User: Here are the sequences of a protease from a Chlorobiota bacterium and a 67-residue minibinder designed against it.

Target: MIEYHSTVVVFVASGTEEMEAIIISDMLRRAGINVIIAGEYEIITASRGVKFLPDVTFEHILEDEEYLAMIFPGGSRASETFCNHPHIEKLLRTHIKRNAIVGAMCASPAIFVAYDLVPSTTAMTSHPDIQHIISKKYNYMDEKVVIDGNIITCQGAGTSFDFAFALIEILANSKIAATIAKDIQY

Starting binder: SNRMPAAAFFVELKRSKTLEEKKAIVLLYMESNKDKPKAKERARKVIRDAFPGTETADALLQVVDDF

Co-folded model of the target and the binder:
């Protein structure tokens, strides 16, 4: 049975990295976590041309409602959209204040720079292409996945499974993560 | 709190197969959100977005009104 206070939102936009969005959504759902994919539009064209249908659009994610985690897959265009979206800014501020989990993949850690959401001592990573932006403000770590309290970041599509397993360990437990790793032949 | 978010409500309504399942989901949303002053208004918006202009929407809106 899914408990709704444990709902995770995965945000997608035009140019979202398909592997990052789909892997994290699939893996969290395997763990029994309620995942809602929220899109910029009702139909999303991802970075490599894959088209898919989000569950809802951004406007359906209400700022006065509580979510367990908010996840931002990468893709340069999608990350730029996330960084310039007043509704997403409001959602991030309310959820950071509640110590909800915020995950950002690849180029999407730029949201922390764009909105000044966390202390400058916060450890994080990103795709190397934006390392220079992140490291000016935050404690940049050259690791596949970096966890600092409720802030979780990863370097890109190739680290999507590592990112998913880290989230499953936090949101569920290591036994469930190990079972899923075996089931998917990881 | 175990309050059902509006987006989860929308998704569950779309995934369910029967009107009786949909009515149960409406009641679950209303019960978990009964302390929110805008709960009925939000429920109606979700129902209309999910099933615009349908007899299904009419039936579900009646469940909200009767709560």

How does the binder sit?

Advisor: Its N-terminal loop lies along the target's Tyr4, His5 and Tyr67. In its first helix, Ala7 rests against the target's Ile36, Val56 and His60, and Phe10 against Val56. From its third helix, Arg42 touches the target's Leu62 and forms salt bridges with Asp64 and Glu65. All structures and effects on binding here come from computation rather than experiment.

User: Taking that design as the baseline, what happens with alanine in place of the binder's Pro5 and leucine in place of Ala6?

Advisor: Predicted binding is essentially unchanged, so the baseline stays. Leu6 keeps a backbone hydrogen bond to the target's Glu65 and adds contact with His60 and Leu62. Ala5 still touches the target's Tyr4 but loses Tyr67. A gain and a loss may be cancelling.

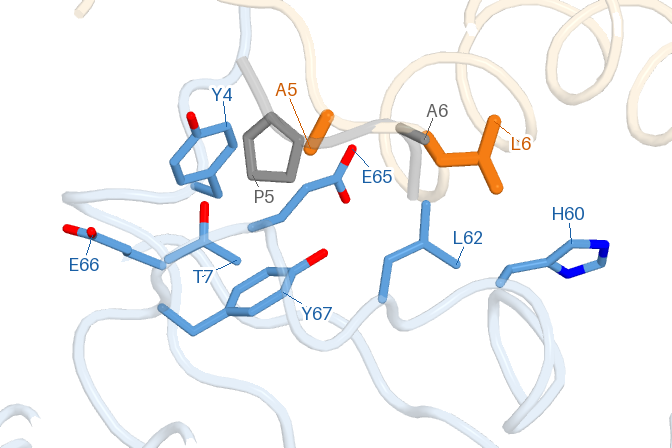
Alanine in place of Pro5 and leucine in place of Ala6, with old side chains gray, new ones orange and target residues, including Tyr4, His60, Leu62 and Tyr67, blue. Throughout, dashed lines are the polar contacts of just the one model drawn; the description keeps to bonds found in a majority of the models.

User: What about leucine in place of Ala7, with arginine in place of Lys36 in a binder loop?

Advisor: This variant is predicted to impair binding severely. It has no reliable placement on the target, so its contacts cannot be read. Ala7 fits closely against the target while Lys36 only grazes it, which makes crowding at position 7 the likelier cause.

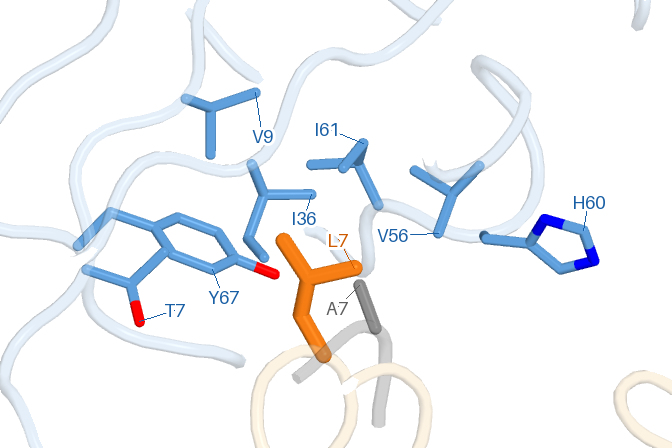
Leucine in place of Ala7, near the target's Ile36, Val56 and His60.

User: And alanine in place of Pro5, with glycine in place of Phe10?

Advisor: The predicted effect is negative. Gly10 has no side chain to cover the target's Val56, and Ala7 loses that contact too. Ala5 keeps the target's Tyr67 but not Tyr4. Both changes remove nonpolar surface, and glycine may also loosen the helix.

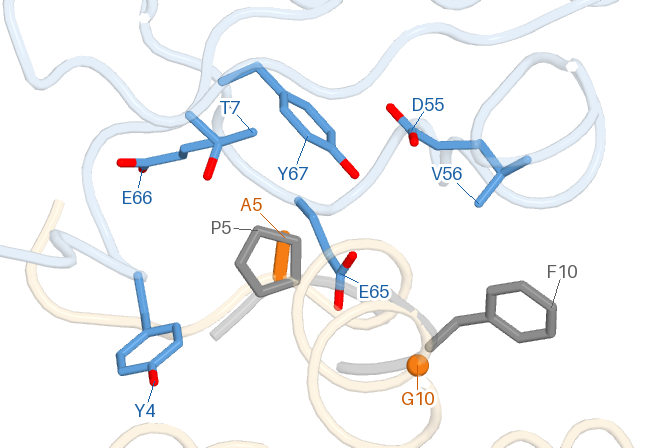
Alanine in place of Pro5 and glycine in place of Phe10, near the target's Tyr4, Val56 and Tyr67.

User: How about isoleucine in place of Tyr29, in the second helix, and aspartate in place of Arg42?

Advisor: The pair is computed to be highly unfavorable. Neither new residue keeps steady contact with the target. Tyr29 only brushes the target's Glu65, but replacing Arg42 costs the Leu62 contact and the salt bridges to Asp64 and Glu65. A negative charge near those acids probably adds repulsion.

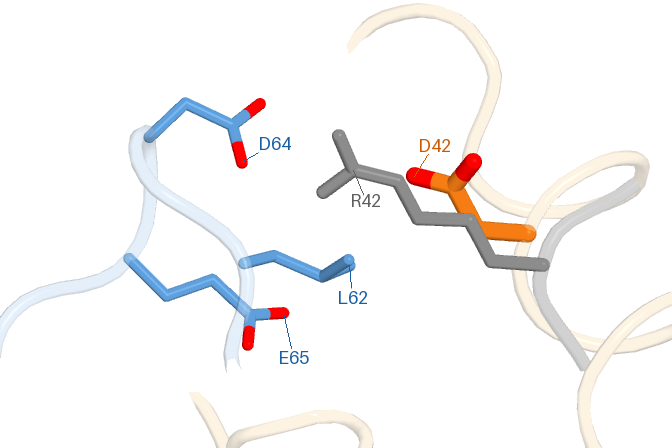
Aspartate in place of Arg42, with the target's Leu62, Asp64 and Glu65.

User: What does isoleucine do in place of both Met4 and Ala7?

Advisor: Predicted binding is weaker. Ile4 touches the target's Tyr4 as methionine does. Ile7 keeps alanine's partners and also reaches the target's Ile61 and Tyr67, so the contacts alone don't explain the decline. The branched side chain may be a strained fit.

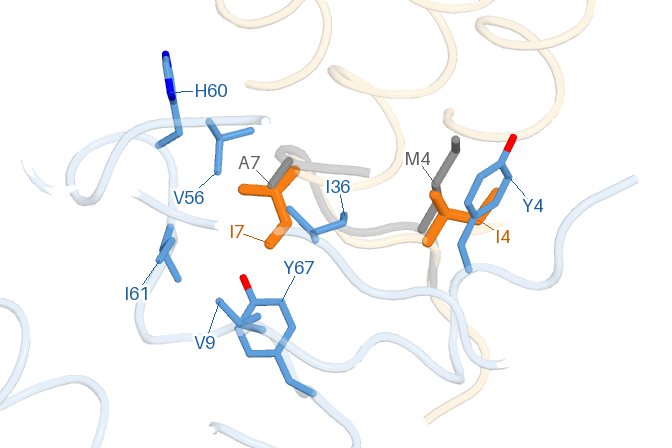
Isoleucine in place of Met4 and Ala7, with the target's Tyr4, Ile36, Val56, Ile61 and Tyr67.

User: Suppose the first helix has arginine in place of Ala8 and glycine in place of Glu12.

Advisor: The predicted effect is about neutral, and the baseline stands. Arg8 extends beyond the target's Tyr4 to Asn34 and Ile36 and hydrogen-bonds to Thr7, while Gly12 gives up glutamate's contact with Tyr4. The changes may offset each other, or both may matter little.

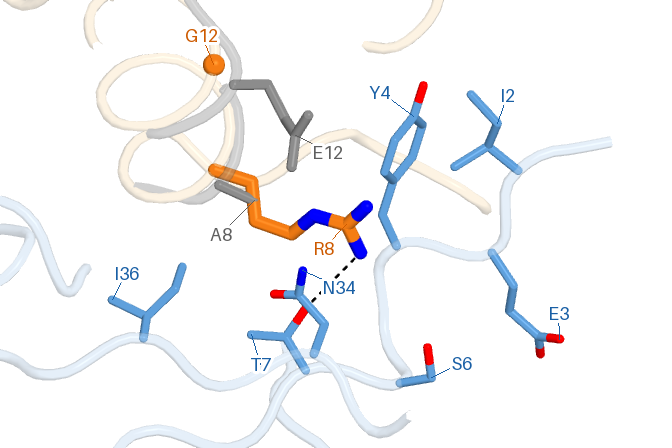
Arginine in place of Ala8 and glycine in place of Glu12, near the target's Tyr4, Thr7, Asn34 and Ile36.

User: In the third helix, what about glutamine in place of Arg42 and phenylalanine in place of Asp49?

Advisor: Together they are predicted to impair binding. Neutral Gln42 forms no salt bridges and only skims the target's Leu62. Phe49 leans on the target's His60, which Ala7 stops touching. Along with the aspartate result, this suggests that position 42 benefits from a long, positive side chain.

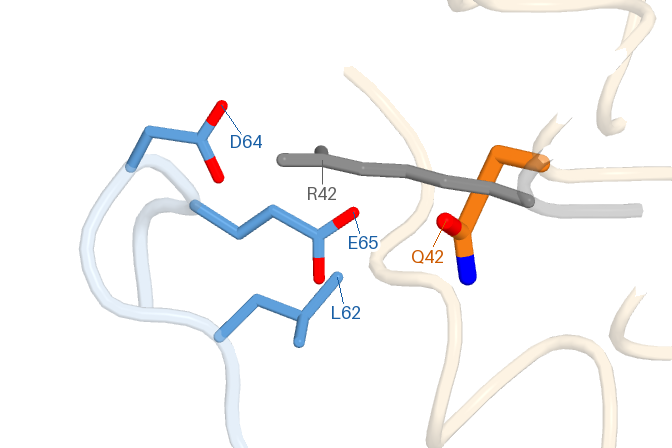
Glutamine in place of Arg42, with the target's Leu62, Asp64 and Glu65.

User: And lysine in place of Arg3, in the N-terminal loop, with leucine in place of Ala6?

Advisor: Predicted binding is stronger, and both changes enter the baseline. Leu6 again lies against the target's His60 and Leu62, while Lys3, like arginine, hardly meets the target. Elsewhere, the binder's Lys45 gains a salt bridge to Glu59, though Arg42 loses its bridge to Glu65. Leucine's nonpolar contact, now with Pro5 retained, is the plausible source of the gain, but it is not isolated.

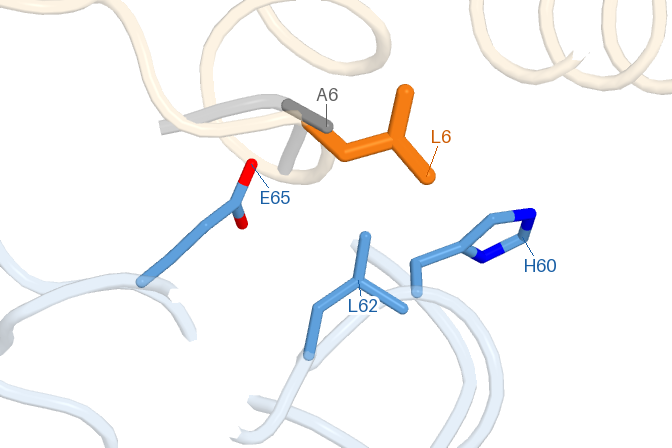
Leucine in place of Ala6, with the target's His60, Leu62 and Glu65.

User: From there, what about arginine in place of Leu6 and glutamine in place of Phe10?

Advisor: That combination is computed to be unfavorable. Arg6 keeps the target's Leu62 and the backbone bond to Glu65 but loses His60. Gln10 hydrogen-bonds to His60 but leaves Val56, whereas the baseline's Phe10 touches both. This patch seems to prefer nonpolar cover to an added hydrogen bond.

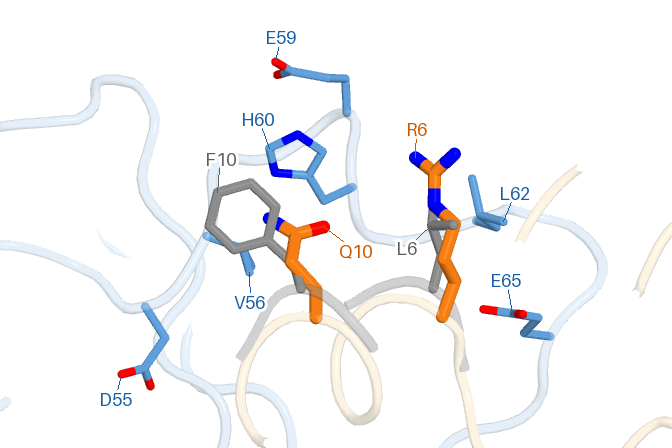
Arginine in place of Leu6 and glutamine in place of Phe10, near the target's Val56, His60 and Leu62.

User: What happens with glutamine in place of Lys3 and leucine in place of Ala7?

Advisor: Predicted binding is far weaker, and no dependable bound arrangement emerges. Leu7 has now given this result with different partner changes, which points to too much bulk against the target's Ile36, Val56 and His60.

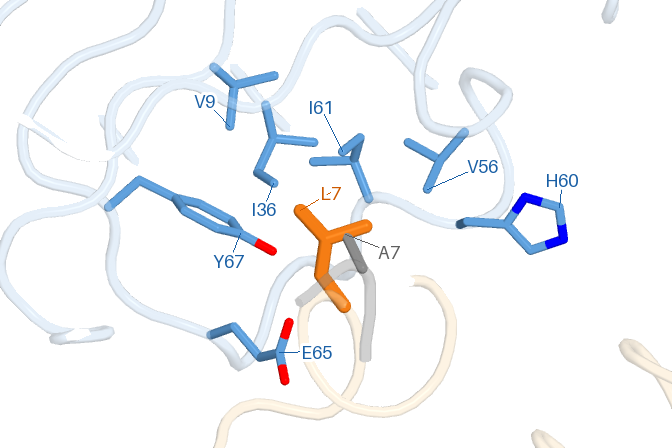
Leucine in place of Ala7, amid the target's Ile36, Val56, His60 and Ile61.

User: How about isoleucine in place of Leu6 and methionine in place of Ala7?

Advisor: The predicted effect is strongly negative. The binder's position is again too uncertain to assign contacts. Methionine is flexible but may still be too large for alanine's space, and isoleucine's branching near the backbone could also disturb the fit.

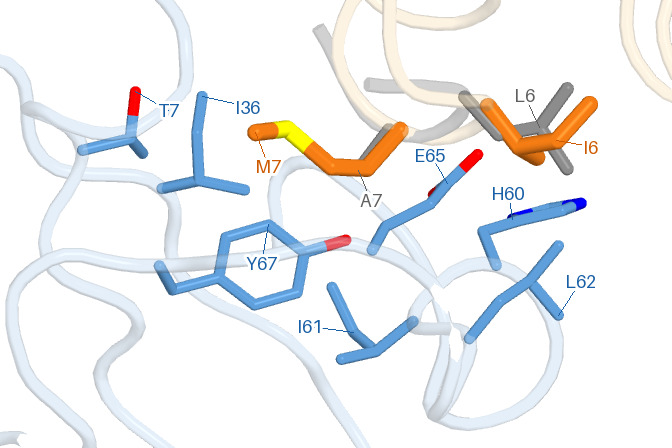
Isoleucine in place of Leu6 and methionine in place of Ala7, near the target's Ile36, His60 and Leu62.

User: And isoleucine in place of Ala7, with arginine in place of Glu12?

Advisor: These are predicted to impair binding greatly, leaving no trustworthy model of the complex. The baseline's Glu12 only grazes the target's Ile2 and Tyr4, so suspicion falls mainly on Ile7. The earlier Ile7 variant suffers less, so Arg12 or the altered baseline may contribute.

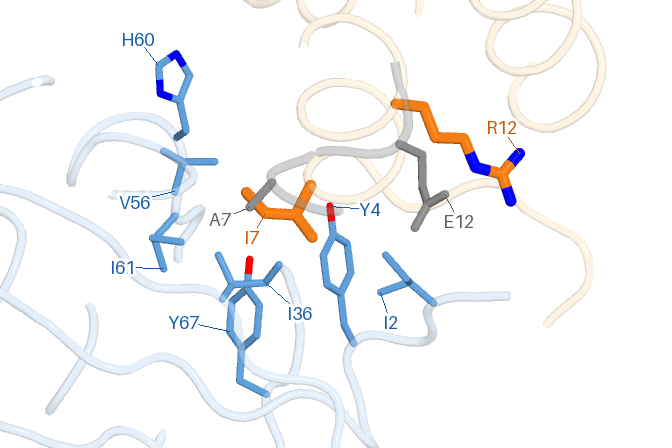
Isoleucine in place of Ala7 and arginine in place of Glu12, near the target's Tyr4, Ile36, Val56 and His60.

User: What about valine in place of Phe10, with leucine in place of Met30 in the second helix?

Advisor: This variant is predicted to improve binding and becomes the baseline. Val10 covers the target's Val56 and His60 with less bulk than phenylalanine. The binder's Lys14 and Lys36 gain hydrogen bonds to the target's backbone at Asp55 and Asp64, respectively, although Asp49 loses its bond to His60. The helix may settle more comfortably. Position 30 has no steady target contact before or after, so any contribution from it is presumably indirect.

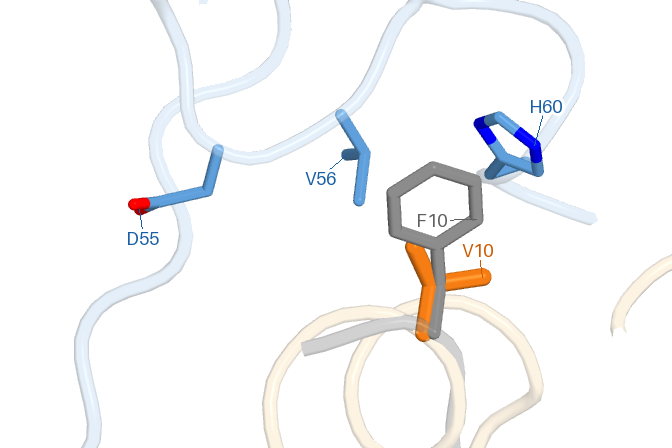
Valine in place of Phe10, with the target's Asp55, Val56 and His60.

User: In the N-terminal loop, what do proline in place of Asn2 and leucine in place of Pro5 do?

Advisor: They are computed to be favorable, and both join the baseline. Leu5 keeps the target's Tyr4 and Tyr67 and adds Glu3, Thr7 and Glu65. Pro2 rests on the target's Glu3, giving up asparagine's hydrogen bonds, but the binder's Lys3 now forms a backbone-to-backbone hydrogen bond with Tyr4. Broader packing and a repositioned loop could both help.

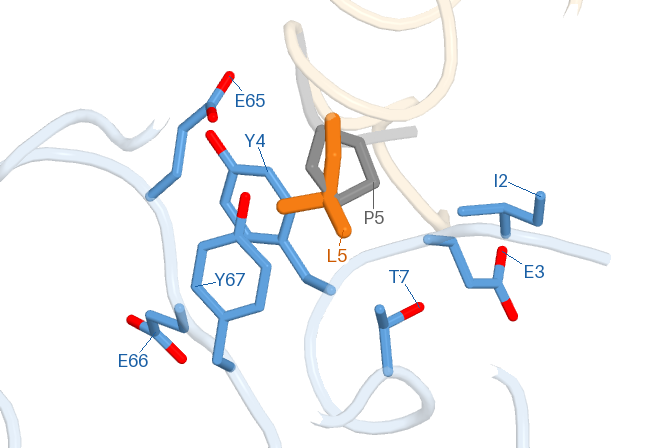
Leucine in place of Pro5, with the target's Glu3, Tyr4, Thr7, Glu65 and Tyr67.

User: And glutamate in place of Lys3, with aspartate in place of Glu12?

Advisor: Predicted binding is weaker, so neither is kept. The binder's new Glu3 lacks the backbone bond to the target's Tyr4 and scarcely touches it, and Pro2 and Leu5 lose the target's own Glu3. Asp12 remains peripheral. Since glutamate could make the same backbone bond, its charge may be pushing the loop away from this acidic surface.

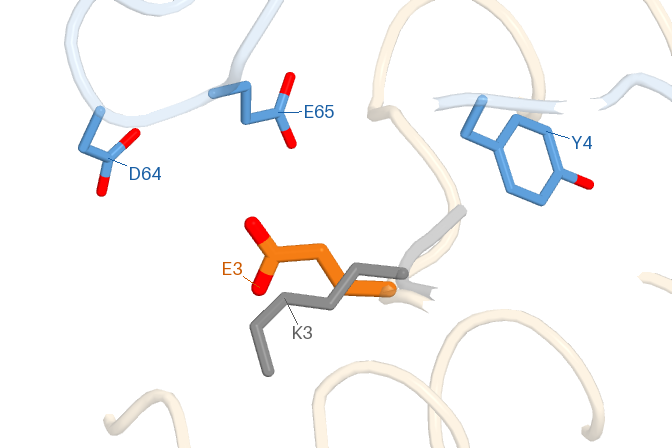
Glutamate in place of Lys3, with the target's Tyr4, Asp64 and Glu65.

User: Which design is best overall?

Advisor: It is the baseline carrying Pro2, Lys3, Leu5, Leu6, Val10 and Leu30. Its predicted binding is far stronger than the starting design's, and its interface is modelled with confidence.

Final binder: SPKMLLAAFVVELKRSKTLEEKKAIVLLYLESNKDKPKAKERARKVIRDAFPGTETADALLQVVDDF

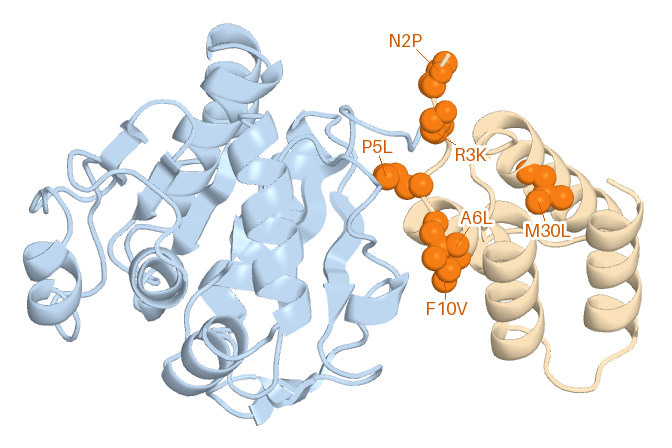
The whole final complex, with the target pale blue, the binder pale orange and side chains that differ from the start as orange spheres.

User: So what does this target want from a binder?

Advisor: The predictions favor a closely fitted nonpolar core, although the changes always come in pairs and individual roles are inferred. That means leucine at binder position 5 against the target's Tyr4 and Tyr67, leucine at 6 against His60 and Leu62, a small alanine at 7 against Ile36 and Val56, and a compact valine at 10 over Val56 and His60.

Around the core, they favor positive side chains facing the target's acids: the binder's Arg42 and Lys36 at Asp64, and Lys45 at Glu59. The N-terminal loop fares best with Pro2 and Lys3, its backbone bonded to the target's Tyr4.

The predictions argue against enlarging Ala7, putting glycine at 10 or polar residues at 6 and 10, removing the positive charge at 42, and placing an acid at 3. Extra contacts alone do not ensure stronger predicted binding.